# Mutating a nanobody against lasso peptide biosynthesis B2 protein

The target was the lasso peptide biosynthesis B2 protein from Sphingopyxis sp., or possibly one domain of it.

Target sequence: MTRIGAWEVGRRRFEASLWLRFGGLSPTVERWRQLRARSVRRLGRGRLAASAGDVSDLARGYADARLYVPARRRCVPDSLAMIYSLWRRGHDAELYFGVRLEPFAAHCWVQSGDLLLSDPLDIVREFTPVFRL

Starting nanobody, numbered sequentially: QVQLQESGGGLVQAGGSLRLSCAASGSTSSILISGWYRQAPGKEREFVATIFSLGNTKYADSVKGRFTISRDNAKNTVYLQMNSLKPEDTAVYYCAVNPLSRFSGGGPFDYWGQGTQVTVSS

All structures and binding effects described here were predicted by computer, and none should be taken as an experimental result.

Variant 1. The first mutation was N to R at position 56, in the nanobody's CDR2. The starting design had no reliable pose, so N56 had no assignable contacts. The variant ranked better and became the parent. R56 packed against target T128, perhaps because its longer side chain could reach that strand.

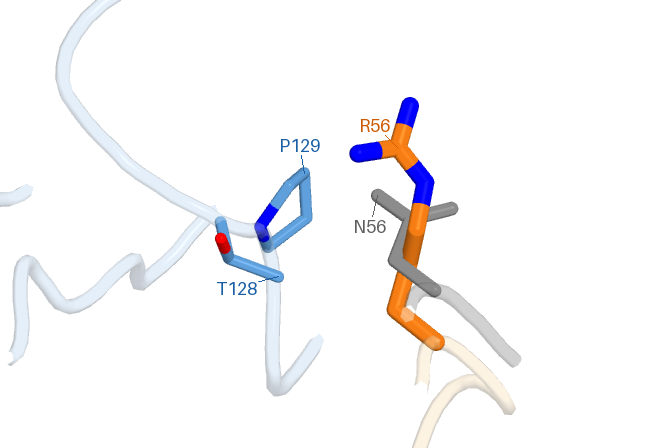
N to R at position 56 near target T128 and P129, with the old side chain gray, the new one orange and target residues blue. Here and below, any dashes link polar atoms that lie close in one sampled model; the text goes by what most predictions agree on, which may be fewer bonds.

Variant 2. The CDR2 residue L54, which lay against target P129, V130 and F131, was changed to V. This was predicted to weaken binding greatly, and no dependable pose emerged. Valine is shorter and branches next to the backbone, so it may have failed to cover this hydrophobic stretch.

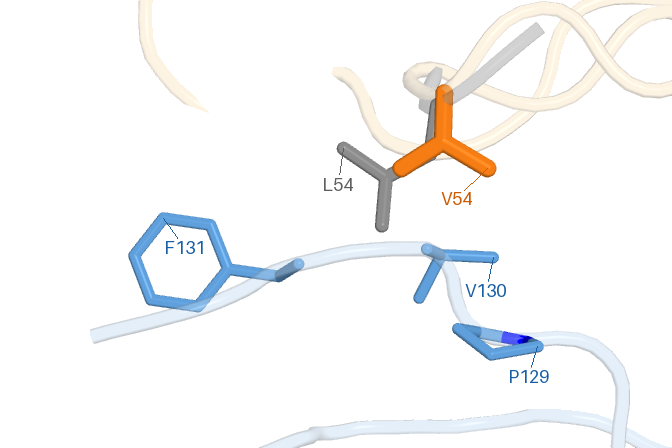
L to V at position 54, overlaid on the parent's pose beside target P129, V130 and F131.

Variant 3. Next came F to W at position 52, where the CDR2 phenylalanine packed on target V99, L101, T128 and V130. The variant scored far below the parent and could not be placed confidently. The larger double ring probably did not fit among these residues.

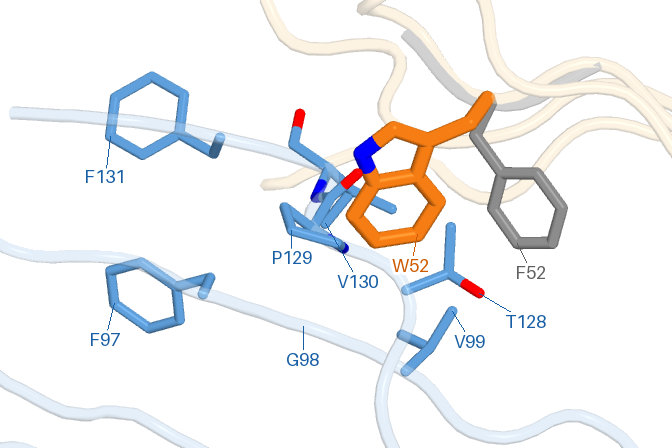
F to W at position 52, overlaid on the parent's pose near target V99, T128 and V130.

Variant 4. The mutation was L to F at position 54, replacing the leucine on target P129, V130 and F131. It was predicted to strengthen binding and was carried forward. F54 kept the same partners, and nanobody S53 gained packing on target V130. A flat ring plausibly covered the proline and its hydrophobic neighbors more fully.

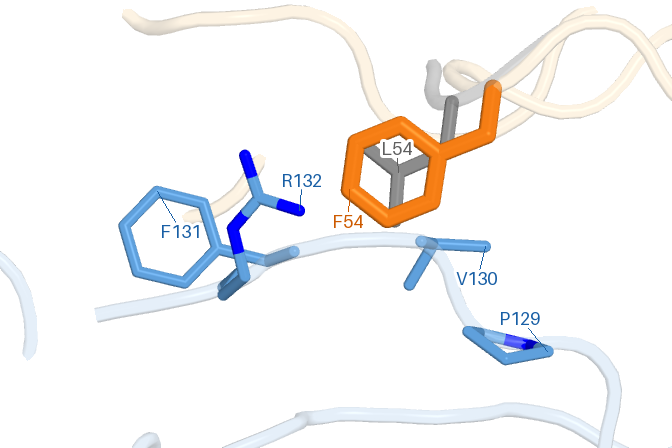
L to F at position 54, with target P129, V130, F131 and R132.

Variant 5. In CDR3, S101 only grazed target S26 and was changed to N. The variant ranked about level with the parent, which was retained. N101 brushed target L25 and S26, suggesting a peripheral position where either small polar residue would serve.

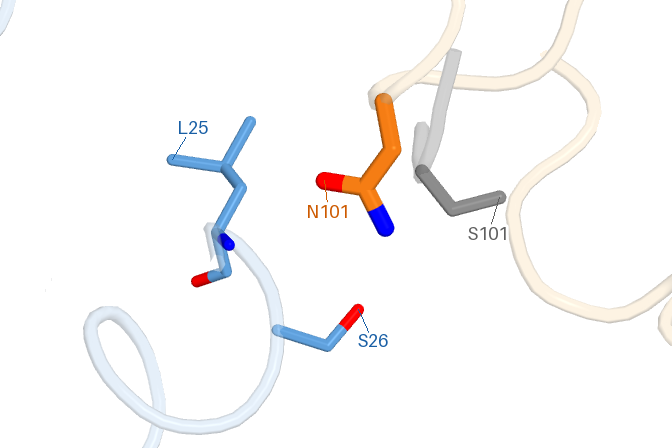
S to N at position 101, with target L25 and S26.

Variant 6. This variant combined S to D at position 30, F to Y at position 52 and N to L at position 98. In CDR1, S30 had no steady contact; F52 sat on target V99, L101, T128 and V130; and in CDR3, N98 skimmed target F104. The combination was predicted to bind better and became the parent. D30 packed on target F131, Y52 kept the old ring's partners, and L98 packed on target F104. Nanobody F103 gained target H107, while S53 and R56 lost their packing. Leucine is a natural partner for an aromatic ring, but no single mutation could be credited.

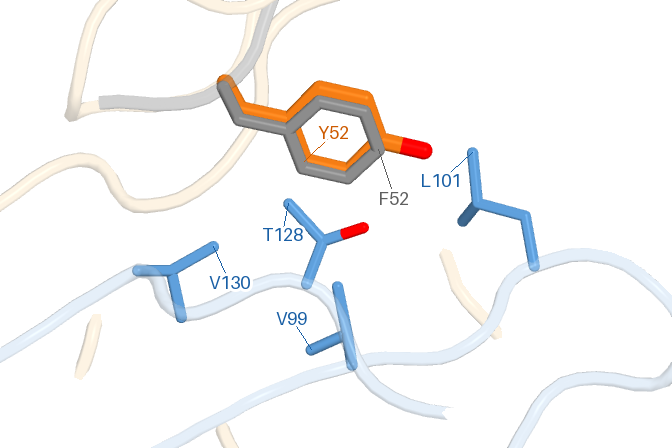
F to Y at position 52, with target V99, L101, T128 and V130.

Variant 7. The ring resting on target P129, V130 and F131 was replaced by mutating F to I at position 54. The variant ranked far worse. I54 made only glancing contact with P129 and V130 and lost F131, although nanobody I33 gained target V130 and L100 gained target V29. Like valine, isoleucine branches near the backbone, which suggested that shape mattered beyond hydrophobicity.

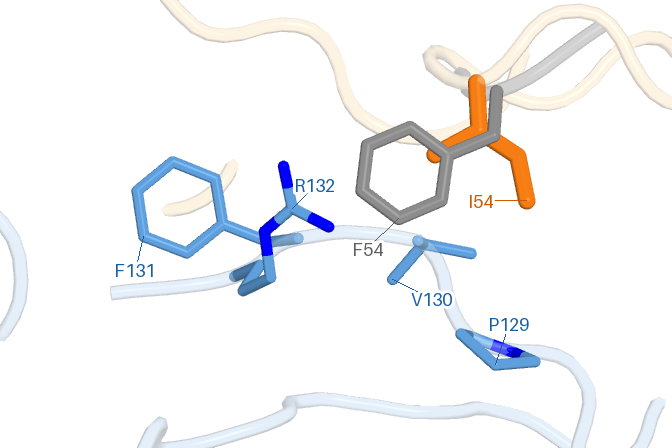
F to I at position 54, with target P129, V130, F131 and R132.

Variant 8. The mutations were D to M at position 30, L to S at position 32 and Y back to F at position 52. D30 had touched target F131, its CDR1 neighbor L32 had touched V130 and F131, and Y52 had touched V99, L101, T128 and V130. Binding was predicted to weaken sharply. M30 added target L25 and F52 kept the same partners, but S32 lost F131, and nanobody F103 lost target G98 and H107. Removing leucine's hydrophobic bulk was a plausible cause, though it was not tested alone.

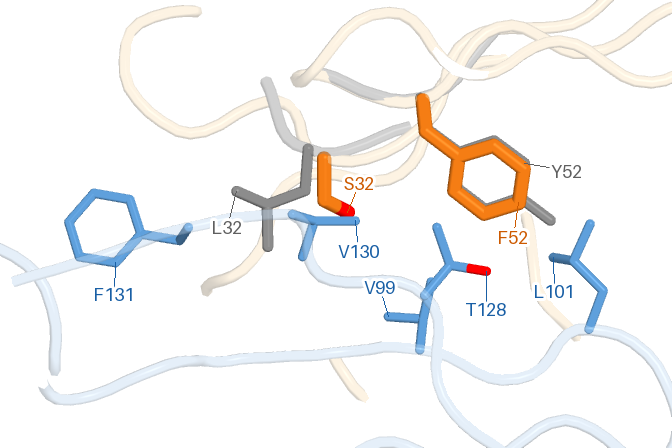
Y to F at position 52 and L to S at position 32, with target V99, L101, T128, V130 and F131.

Variant 9. R56, by now only brushing target T128, was changed to I. The variant scored below the parent. I56 touched T128 just as lightly, so the contacts did not explain the drop. A long, charged side chain may simply have suited this edge better.

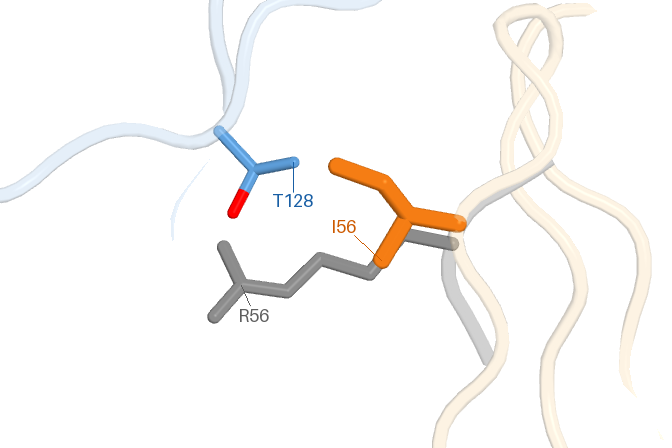
R to I at position 56, with target T128.

Variant 10. Y to T at position 52 was combined with F to H at position 103 and G to Q at position 106. Y52 had packed on target V99, L101, T128 and V130. In CDR3, F103 had nestled among target L25, F97, G98, V99, A106 and H107, while G106 grazed target F104. The variant was predicted to bind far worse and had no reliable pose. Shrinking one ring and making the other more polar probably undermined hydrophobic packing, but the effects could not be separated.

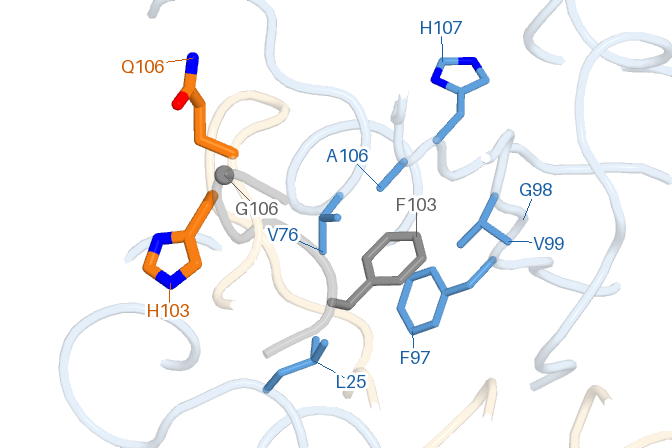
F to H at position 103 and G to Q at position 106, overlaid on the parent's pose near target L25, F97, V99 and H107.

Variant 11. This variant carried F to Y at position 54, K to Y at position 58 and G to S at position 106. F54 had covered target P129, V130 and F131, K58 in CDR2 had no steady partner, and G106 had skimmed target F104. It ranked worse. Y54 kept the packing and added a hydrogen bond to the backbone of target R132. Y58 and S106 lightly touched target T128 and F104, respectively, and nanobody I33 gained target L101. These contacts did not account for the decline, and showed that an extra hydrogen bond need not improve a design.

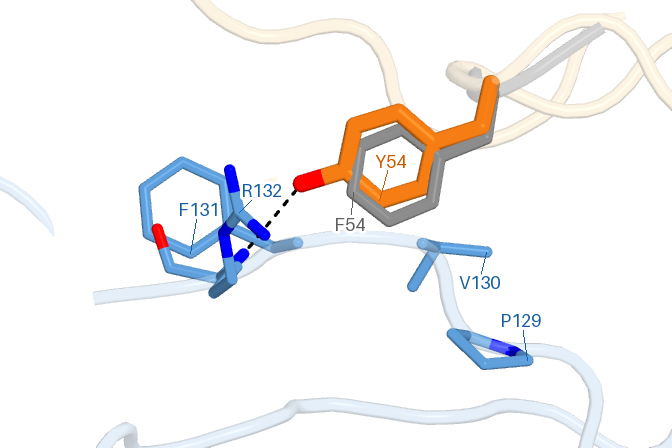
F to Y at position 54, with target P129, V130, F131 and R132.

Variant 12. The changes were Y to L at position 52, L to V at position 100 and G to F at position 106. Y52 had lain on target V99, L101, T128 and V130, L100 in CDR3 on target L25, F97 and F131, and G106 lightly on target F104. The variant scored far below the parent and adopted a different pose. L52 kept only V130, and V100 moved to target L20 and V76. F106 packed on target H107, I123 and F127 and formed a backbone-to-backbone hydrogen bond with target A106. The smaller side chains at 52 and 100 may have loosened the original fit, or the new ring may have favored another.

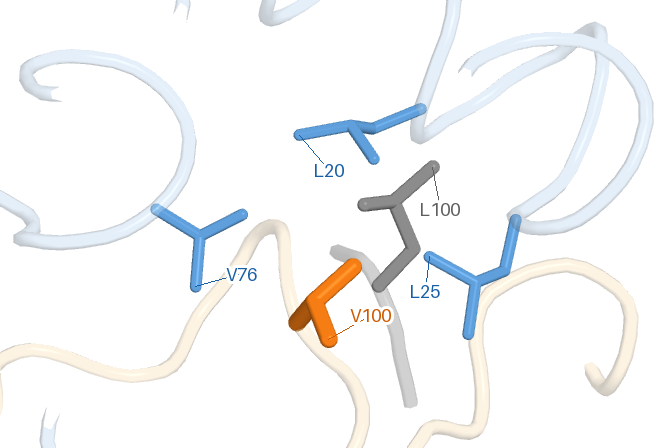
L to V at position 100, with the parent overlaid on the new pose near target L20, L25 and V76.

Variant 13. The mutation was F to W at position 54, on target P129, V130 and F131. Predicted binding weakened greatly, and no trustworthy pose was found. Tryptophan was probably too bulky for a site that accepted leucine and preferred phenylalanine.

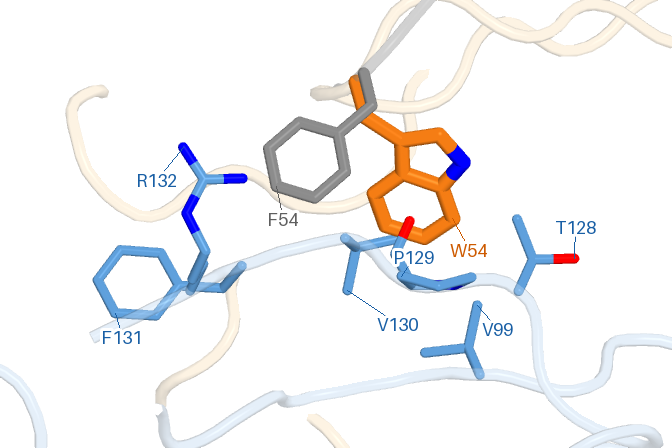
F to W at position 54, overlaid on the parent's pose near target P129, V130, F131 and R132.

Variant 14. Y to N at position 52 came with K to G at position 58 and F to W at position 103. Y52 had contacted target V99, L101, T128 and V130, K58 nothing consistently, and F103 the patch around target F97 and A106. The variant ranked far worse, without a reliable pose. Asparagine may have left a hydrophobic surface uncovered, and tryptophan may have crowded its site; neither effect was isolated.

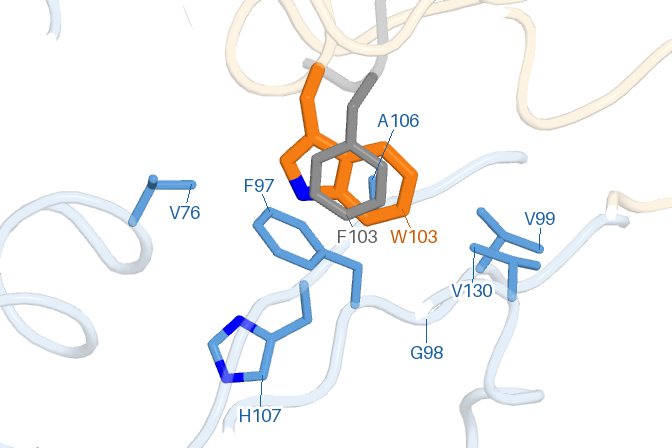
F to W at position 103, with target F97, G98, V99, A106 and H107.

Variant 15. In CDR3, P108 packed against target F104 and was changed to E. The variant was predicted to bind worse. E108 scarcely reached F104, and nanobody F103 lost target G98. A flexible, charged side chain was probably a poor substitute for proline against an aromatic ring.

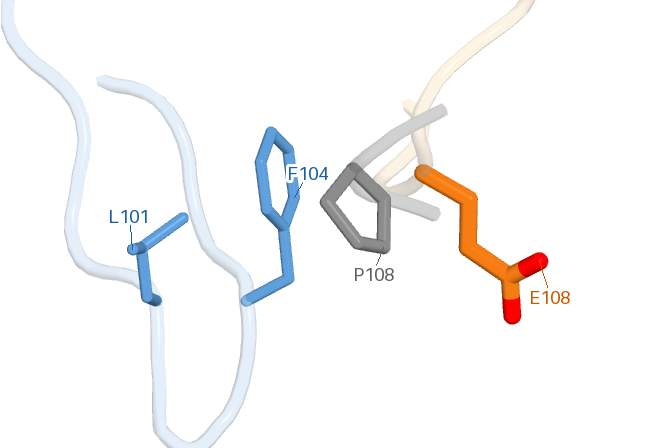
P to E at position 108, with target L101 and F104.

Variant 16. L to Y at position 100 replaced the leucine lying among target L25, F97 and F131. The variant scored far below the parent, and its pose was uncertain. This hydrophobic site likely lacked room for a larger ring with a polar tip.

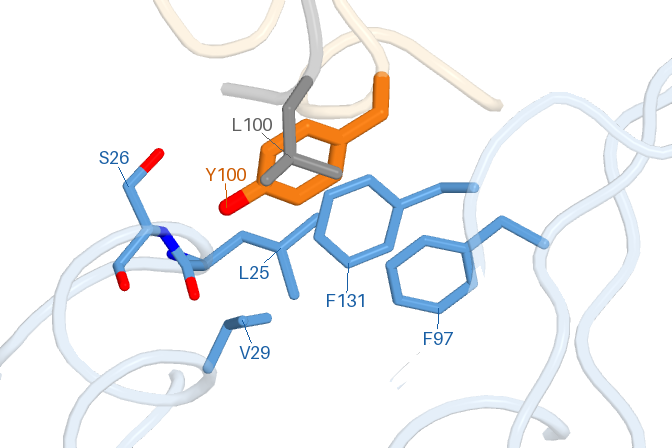
L to Y at position 100, overlaid on the parent's pose near target L25, V29, F97 and F131.

Variant 17. P108, the partner of target F104, was changed to R. This was predicted to weaken binding. R108 still packed on F104, but nanobody F103 again lost target G98. Since both charges had this effect, proline's rigidity may have helped hold CDR3 in shape.

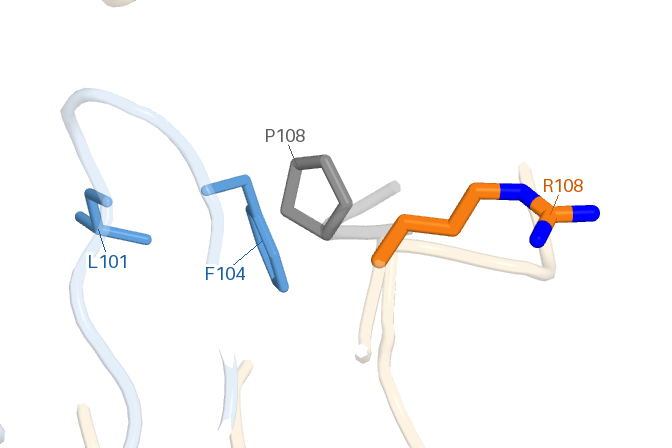
P to R at position 108, with target L101 and F104.

The best design was variant 6, which carried S to D at position 30, F to Y at 52, L to F at 54, N to R at 56 and N to L at 98. It ranked far better than the starting nanobody, although its modelled interface was only moderately confident.

Final sequence: QVQLQESGGGLVQAGGSLRLSCAASGSTSDILISGWYRQAPGKEREFVATIYSFGRTKYADSVKGRFTISRDNAKNTVYLQMNSLKPEDTAVYYCAVLPLSRFSGGGPFDYWGQGTQVTVSS

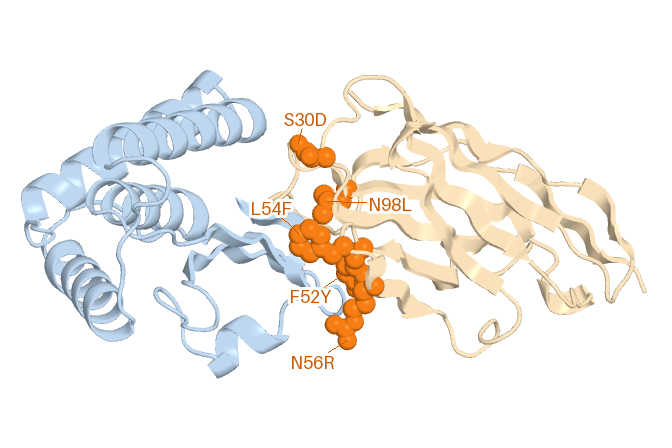
The final complex, with the target pale blue, the nanobody pale orange and side chains that differ from the start as orange spheres.

The predictions favored closely fitted hydrophobic side chains on this target. In CDR2, that meant a single aromatic ring, Y or F, at position 52 against target V99, L101, T128 and V130, and F at position 54 over target P129 to F131. Between them, S53 hydrogen-bonded to the backbone of target V130. At the edge, R at position 56 was preferred to N or I.

In CDR3, the favored design placed L100 among target L25, F97 and F131, F103 on the patch around target F97 and A106, and L98 and P108 against target F104. In CDR1, D30 and L32 met target F131. Support for positions 30, 32, 98 and 103 came only from contacts and combined mutations.

The predictions argued against tryptophan at 52 or 54, valine or isoleucine at 54, tyrosine at 100 and charged replacements for P108. Every variant lacking a ring at 52 also ranked far worse, though each carried other mutations.